# An antibody against a mycobacterial sigma factor domain

The binder, an antibody Fv, covers a mostly helical surface, with adjoining loops, on an RNA polymerase sigma factor 70 region 4 type 2 domain-containing protein from Mycobacteriaceae. All structures and effects on binding are computed, and none has been tested experimentally.

Target sequence: MDSGKPAADRETMAGAPRHLAPGRAAVAAALTQLPVEQRDLLRRAYYDGWSTQQIAADLEMAEVSVKTQLHYALRALQQGLQSVRTLP

Starting design: VH: EVQLVQSGAEVKKPGSSVKVSCKASGGTFSDDDFSWVRQAPGQGLEWMGVIFPRINLTNYAQKFQGRVTITADESTSTAYMELSSLRSEDTAVYYCARGYVNGLRFDSWGQGTLVTVSS VL: NFMLTQPHSVSESPGKTVTISCTRSSGSIGSSWVQWYQQRPGSAPTTVIYENNKRPSGVPDRFSGSIDSSSNSASLTISGLKTEDEADYYCQSLGPNTGALVFGGGTKLTVL

Folding the sequences together gives this model.
Amino acid sequence: MDSGKPAADRETMAGAPRHLAPGRAAVAAALTQLPVEQRDLLRRAYYDGWSTQQIAADLEMAEVSVKTQLHYALRALQQGLQSVRTLP
Amino acid sequence: EVQLVQSGAEVKKPGSSVKVSCKASGGTFSDDDFSWVRQAPGQGLEWMGVIFPRINLTNYAQKFQGRVTITADESTSTAYMELSSLRSEDTAVYYCARGYVNGLRFDSWGQGTLVTVSS
Amino acid sequence: NFMLTQPHSVSESPGKTVTISCTRSSGSIGSSWVQWYQQRPGSAPTTVIYENNKRPSGVPDRFSGSIDSSSNSASLTISGLKTEDEADYYCQSLGPNTGALVFGGGTKLTVL
Repeated sequence: MDSGKPAADRETMAGAPRHLAPGRAAVAAALTQLPVEQRDLLRRAYYDGWSTQQIAADLEMAEVSVKTQLHYALRALQQGLQSVRTLP
Repeated sequence: EVQLVQSGAEVKKPGSSVKVSCKASGGTFSDDDFSWVRQAPGQGLEWMGVIFPRINLTNYAQKFQGRVTITADESTSTAYMELSSLRSEDTAVYYCARGYVNGLRFDSWGQGTLVTVSS
Repeated sequence: NFMLTQPHSVSESPGKTVTISCTRSSGSIGSSWVQWYQQRPGSAPTTVIYENNKRPSGVPDRFSGSIDSSSNSASLTISGLKTEDEADYYCQSLGPNTGALVFGGGTKLTVL
């Protein structure tokens, strides 16, 4: 089973107990609730494996702005994963 | 529930600096995001910047680059905003606000700190 | 790098409905979530809408939010107006290229 997730995404989830780790279906559901630009940043960083420098260069952004946006997007994803988990 | 308590009002002279504190309670300080938002008398809200304490990342509004420094002290659960080279147009109420879900929604605001810049 | 433009003031009678607009100057309104804040005189702002159309606990359901891609705007709608709704209202969004938060200029709502 290939997770398909980049190392940075793994770091965010590494602190959670293993039985609480999200599955692919839960992640996909949470991602559809995010604004499209946040989804795109998460895809570039965590699915495509781009560094923050590569993303910054491609999008013509300061690297601090990319880091800020990825942090926002990760927090939004984590919030969305909590909502999916609590659905009956 | 996070509660944010700010330091008291200040009167400053032009050219000086001010440092406002924002003590947080009721949450996990390191995992929260803290923004500073100011409001000049009779004017709207203006975002100044944010700190993410766990990753020690700050991002500032371009208008304040070079004059603002936002810091956090995890041992006291306190965020700080320092604004230098003060001018009369910096007279405002300065709010700290906790970002819920990466700072896109502020769920807790401090009471505000009036900073008056006059000669 | 974009602005959010709101009307300076709006007024309406108790029991009626008011809509406050928030127009984005460049880029799509839908590229980031829009929040709405209420601020009464002398008080810190409070959230009335987040993520375009969601309400925090304790906010009455007569507050609603929407997005209109054709006009590139967000709207706050308050139905069944009460005198307690008299306040300043601000929209807010995230600048996707800067990571900076952008507030609209604010709208003074008067309930006559």

Numbering runs sequentially along each chain, without an antibody numbering scheme. Each mutant is built on and compared with the working design, the best so far.

## Heavy-chain loops along the target helix

Problem: How does heavy-chain N102F, in CDR-H3, affect predicted binding?

Solution: Predicted binding is reduced, and the edit is dropped. The asparagine only grazes target Arg75 and Ala76, yet with phenylalanine the antibody cannot be placed reliably. The ring may be too bulky or nonpolar here.

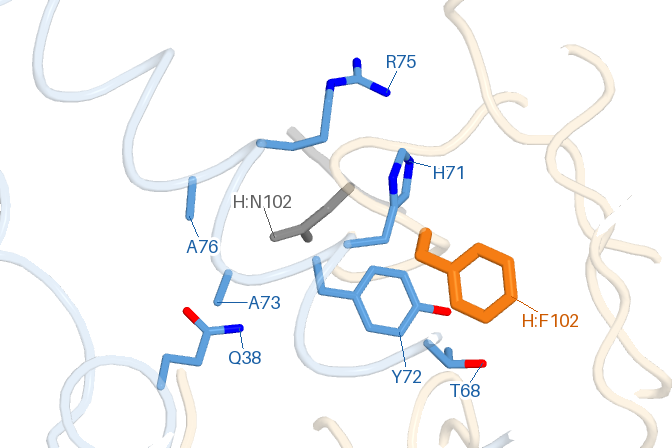
Heavy-chain N102F overlaid on the earlier pose, with the old side chain gray, the new one orange and target residues, including Arg75 and Ala76, blue. Here and below, any dashes link polar atoms that lie close in one sampled model; the text counts only contacts that most of the models share.

Problem: What does heavy-chain D33L do in CDR-H1?

Solution: It underperforms in silico and is discarded. The aspartate forms a salt bridge with target Arg75, which leucine cannot make. Losing that charge pairing plausibly explains why the mutant's binding mode is uncertain.

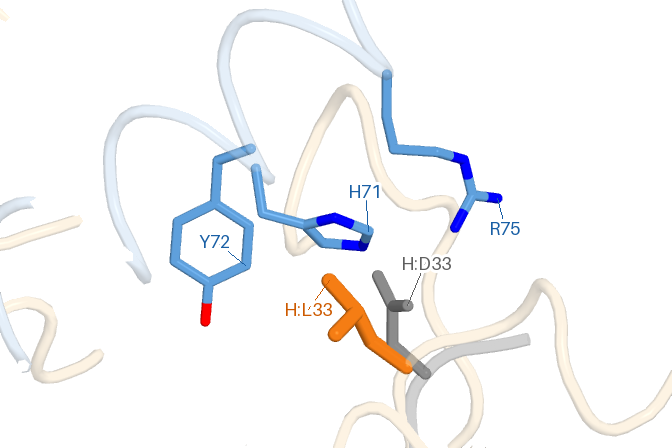
Heavy-chain D33L overlaid on the earlier pose, beside target His71, Tyr72 and Arg75.

Problem: How do heavy-chain L57V, in CDR-H2, and heavy-chain N102V fare together?

Solution: The pair is predicted to impair binding, so neither stays. Heavy-chain Leu57 rests against target Lys67, which a shorter valine might not reach. Without a dependable model of the mutant, and with both edits made together, the cause stays open.

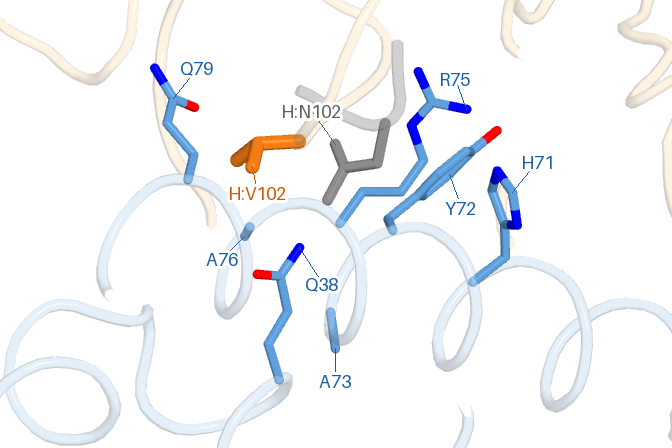
Heavy-chain N102V near target Tyr72, Arg75 and Ala76.

## CDR-L3 and the target loop

Problem: What follows from light-chain N97K?

Solution: Predicted binding is improved, and the edit joins the working design. The asparagine skims target Met61, Ser65 and Gln69. The longer lysine donates a hydrogen bond to the backbone of target Leu59, a likely source of the gain.

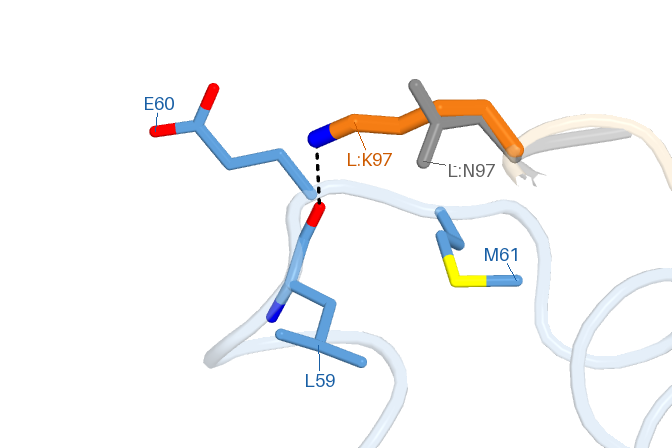
Light-chain N97K with target Leu59, Glu60 and Met61.

## CDR-H3 beside target Arg75

Problem: How does heavy-chain N102M compare with the working design?

Solution: It underperforms in silico and is left out. In the working design, the asparagine now lies against target Arg75, whereas methionine only brushes target Tyr72. A compact polar group may be a better neighbour for the arginine.

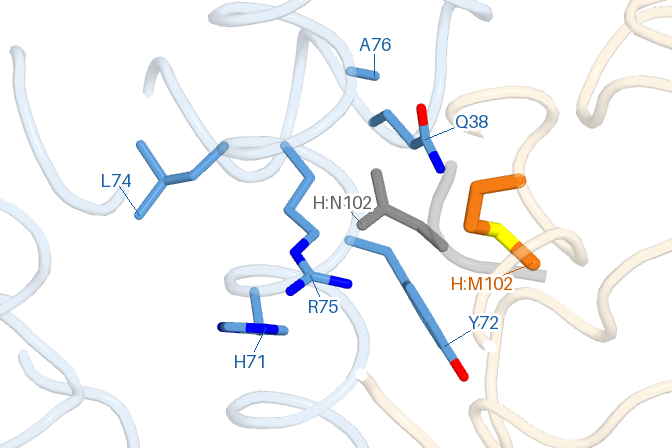
Heavy-chain N102M near target Tyr72 and Arg75.

Problem: What happens when heavy-chain V101Q and N102F are combined?

Solution: Predicted binding is sharply reduced, and both are dropped. The original residues each contact target Arg75, while the mutant yields no trustworthy arrangement. N102F was already unfavorable alone, so the share due to V101Q is unknown.

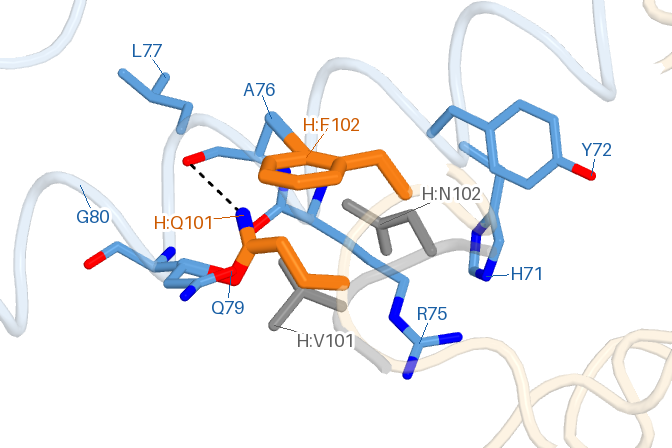
Heavy-chain V101Q and N102F with target Arg75, Ala76 and Gln79.

## CDR-L3 around target Gln69

Problem: What is the effect of light-chain P96I?

Solution: Predicted binding is essentially unchanged, so proline stays. Either residue leans on target Glu37 and makes a backbone hydrogen bond to target Gln69. New backbone hydrogen bonds, from light-chain Gly95 to target Gln69 and light-chain Lys97 to target Ser65, bring no evident benefit.

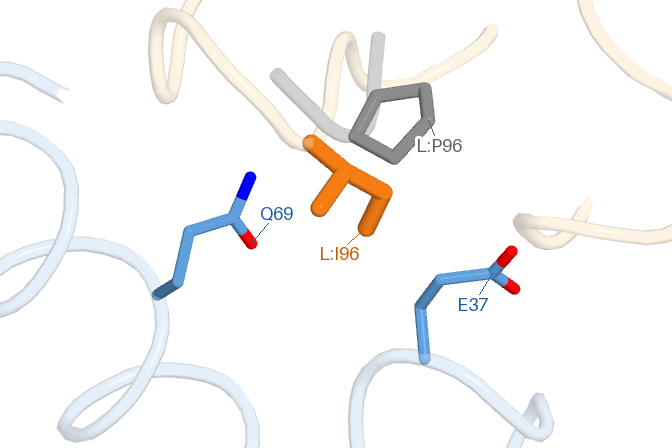
Light-chain P96I with target Glu37 and Gln69.

Problem: How does light-chain G99K fare?

Solution: It underperforms badly in silico and is rejected. The glycine lies just within reach of target Ser65, Thr68, Gln69 and Tyr72. A long, charged side chain probably cannot fit there, though the mutant's placement is too uncertain to show this.

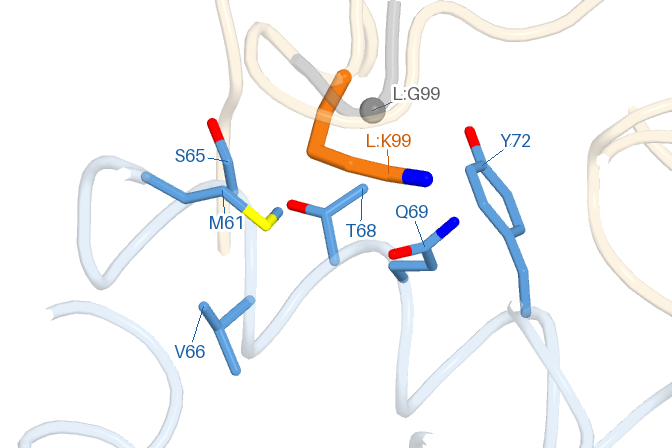
Light-chain G99K among target Ser65, Thr68, Gln69 and Tyr72.

Problem: What does light-chain L94K do?

Solution: It is predicted to impair binding severely, so leucine remains. Leucine nestles against target Gln69 and Tyr72, whereas the mutant has no well-defined binding mode. Burying a charge in place of this nonpolar contact is probably costly.

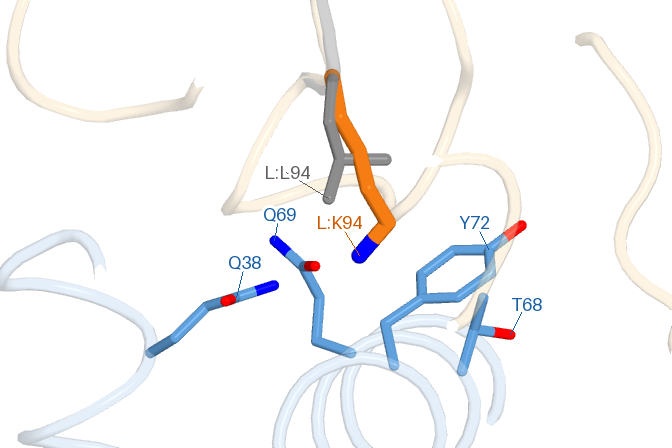
Light-chain L94K overlaid on the earlier pose, near target Gln69 and Tyr72.

## CDR-H1 beside target Arg75

Problem: What results from heavy-chain D31Y?

Solution: Predicted binding is reduced, and aspartate stays. The backbone hydrogen bond to target Arg75 survives, and heavy-chain Val101 gains contact with target Ala76, so the contacts do not explain the result. Losing a negative charge near the arginine may matter.

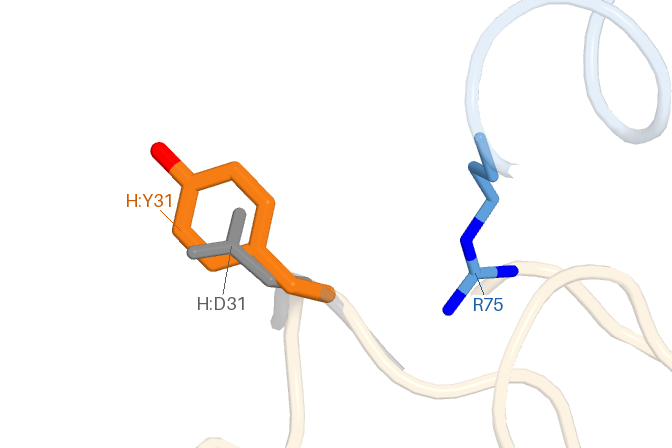
Heavy-chain D31Y with target Arg75.

## CDR-L3 and CDR-H2 around the start of the target helix

Problem: How does light-chain P96F perform?

Solution: It outperforms the working design in silico and is carried forward. Phenylalanine keeps the contact with target Glu37 and the backbone hydrogen bond to target Gln69, and adds packing against target Leu41, Leu59, Met61 and Gln69. The neighbouring backbone hydrogen bonds seen with P96I also appear. Since they brought no gain there, the ring's reach into this largely hydrophobic patch is the likelier cause.

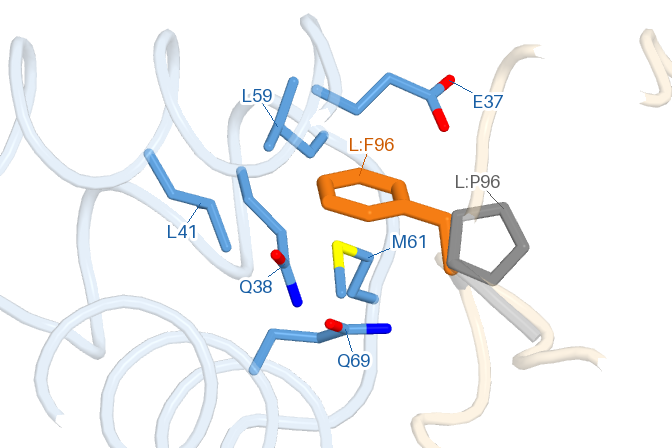
Light-chain P96F with target Glu37, Leu41, Leu59, Met61 and Gln69.

Problem: What does heavy-chain N59G do in CDR-H2?

Solution: Predicted binding is greatly reduced, and the edit is discarded. Asparagine sits against target Val64 and Thr68, while glycine scarcely reaches the latter. Light-chain Lys97 gains contact with target Met61 but loses its backbone hydrogen bond to target Ser65. Removing the side chain may leave a gap and loosen the loop.

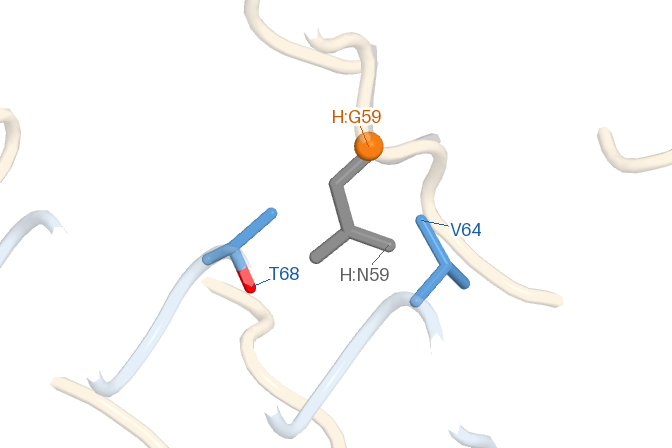
Heavy-chain N59G with target Val64 and Thr68.

Problem: How do light-chain F96I and T98N fare together?

Solution: The mutant underperforms in silico and is set aside. Isoleucine loses target Leu41 and Leu59 and the backbone hydrogen bond to target Gln69. Asparagine lacks threonine's backbone hydrogen bond to target Ser65. Backbone bonds from light-chain Lys97 to that serine and from heavy-chain Val101 to target Arg75 also vanish. Either edit could be responsible.

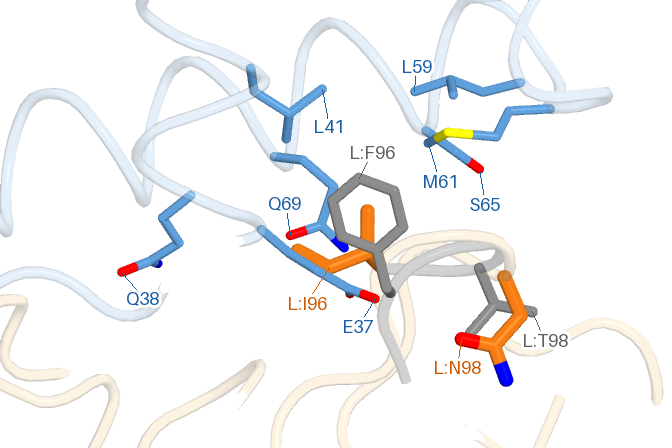
Light-chain F96I and T98N with target Leu41, Leu59, Ser65 and Gln69.

## CDR-H3 and CDR-L3 along the helix face

Problem: What is the effect of heavy-chain V101P?

Solution: It is predicted to improve binding and is kept. Proline retains contact with target Gln79 but gives up valine's backbone hydrogen bond to target Arg75. Elsewhere, heavy-chain Asp33 meets target His71 and heavy-chain Leu57 meets target Val64. Proline's rigidity may hold the loop in a favorable shape.

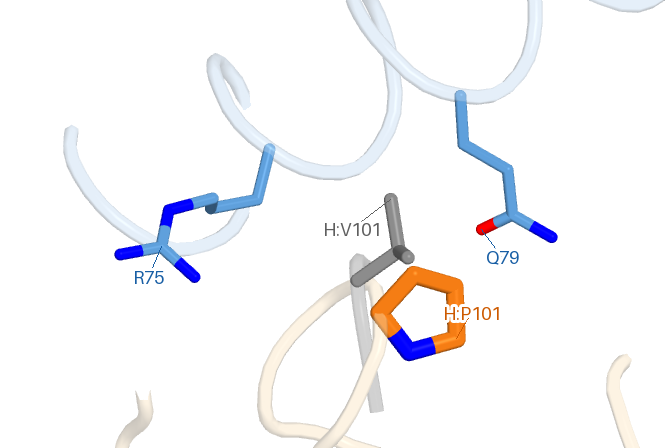
Heavy-chain V101P with target Arg75 and Gln79.

Problem: What happens with light-chain G95V and G99A together?

Solution: Predicted binding is improved, and both enter the working design. Valine preserves the backbone hydrogen bond to target Gln69, and alanine fits against target Ser65, Thr68 and Gln69, which glycine only grazed. The contacts gained with V101P disappear, as does that of light-chain Leu94 with target Gln69. A methyl group may fill a space too small for lysine, and replacing glycines may stiffen the loop, but neither edit is tested alone.

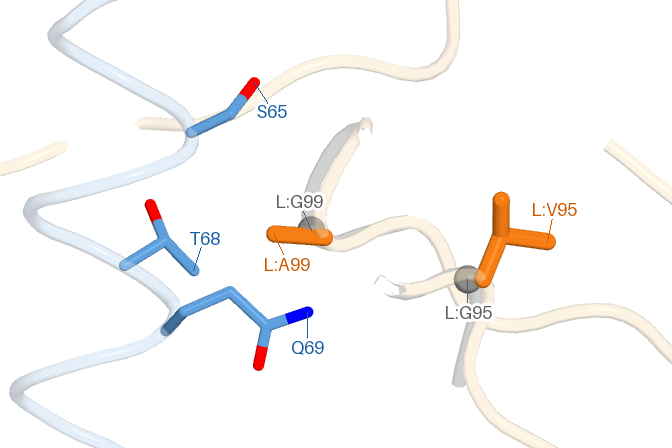
Light-chain G95V and G99A with target Ser65, Thr68 and Gln69.

## The whole interface

The best design carries heavy-chain V101P and light-chain G95V, P96F, N97K and G99A. It far outperforms the starting design in silico, and its interface is modelled with confidence.

Final design: VH: EVQLVQSGAEVKKPGSSVKVSCKASGGTFSDDDFSWVRQAPGQGLEWMGVIFPRINLTNYAQKFQGRVTITADESTSTAYMELSSLRSEDTAVYYCARGYPNGLRFDSWGQGTLVTVSS VL: NFMLTQPHSVSESPGKTVTISCTRSSGSIGSSWVQWYQQRPGSAPTTVIYENNKRPSGVPDRFSGSIDSSSNSASLTISGLKTEDEADYYCQSLVFKTAALVFGGGTKLTVL

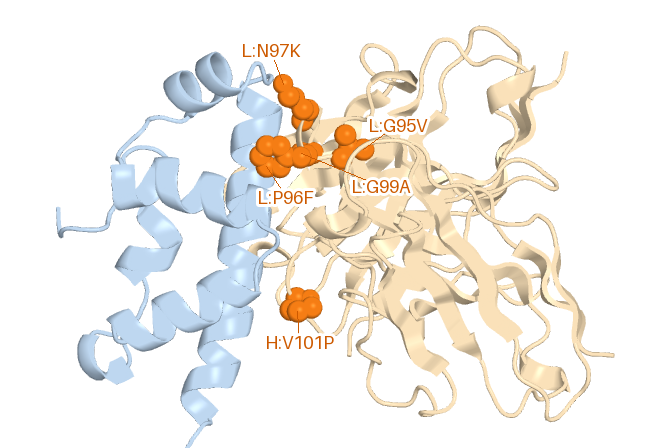
The final complex, with the target pale blue, the binder pale orange and side chains that differ from the start as orange spheres.

On the light chain, the predictions favor an aromatic ring at position 96 to reach target Leu41, Leu59 and Met61, a long hydrogen-bond donor at 97, and leucine at 94 against target Tyr72. They also favor valine at 95 together with a small alanine at 99, in a loop that makes backbone hydrogen bonds to target Ser65 and Gln69.

On the heavy chain, they favor aspartates at 31 and 33 and asparagine at 102 around target Arg75, proline at 101, and asparagine at 59 against target Thr68. Heavy-chain Phe52 and Ile55 and light-chain Trp33 supply further packing, though no mutant tests them.

The predictions argue against lysine at light-chain 94 or 99, large hydrophobic residues at heavy-chain 102, glycine at heavy-chain 59, and removing the acidic side chains near target Arg75.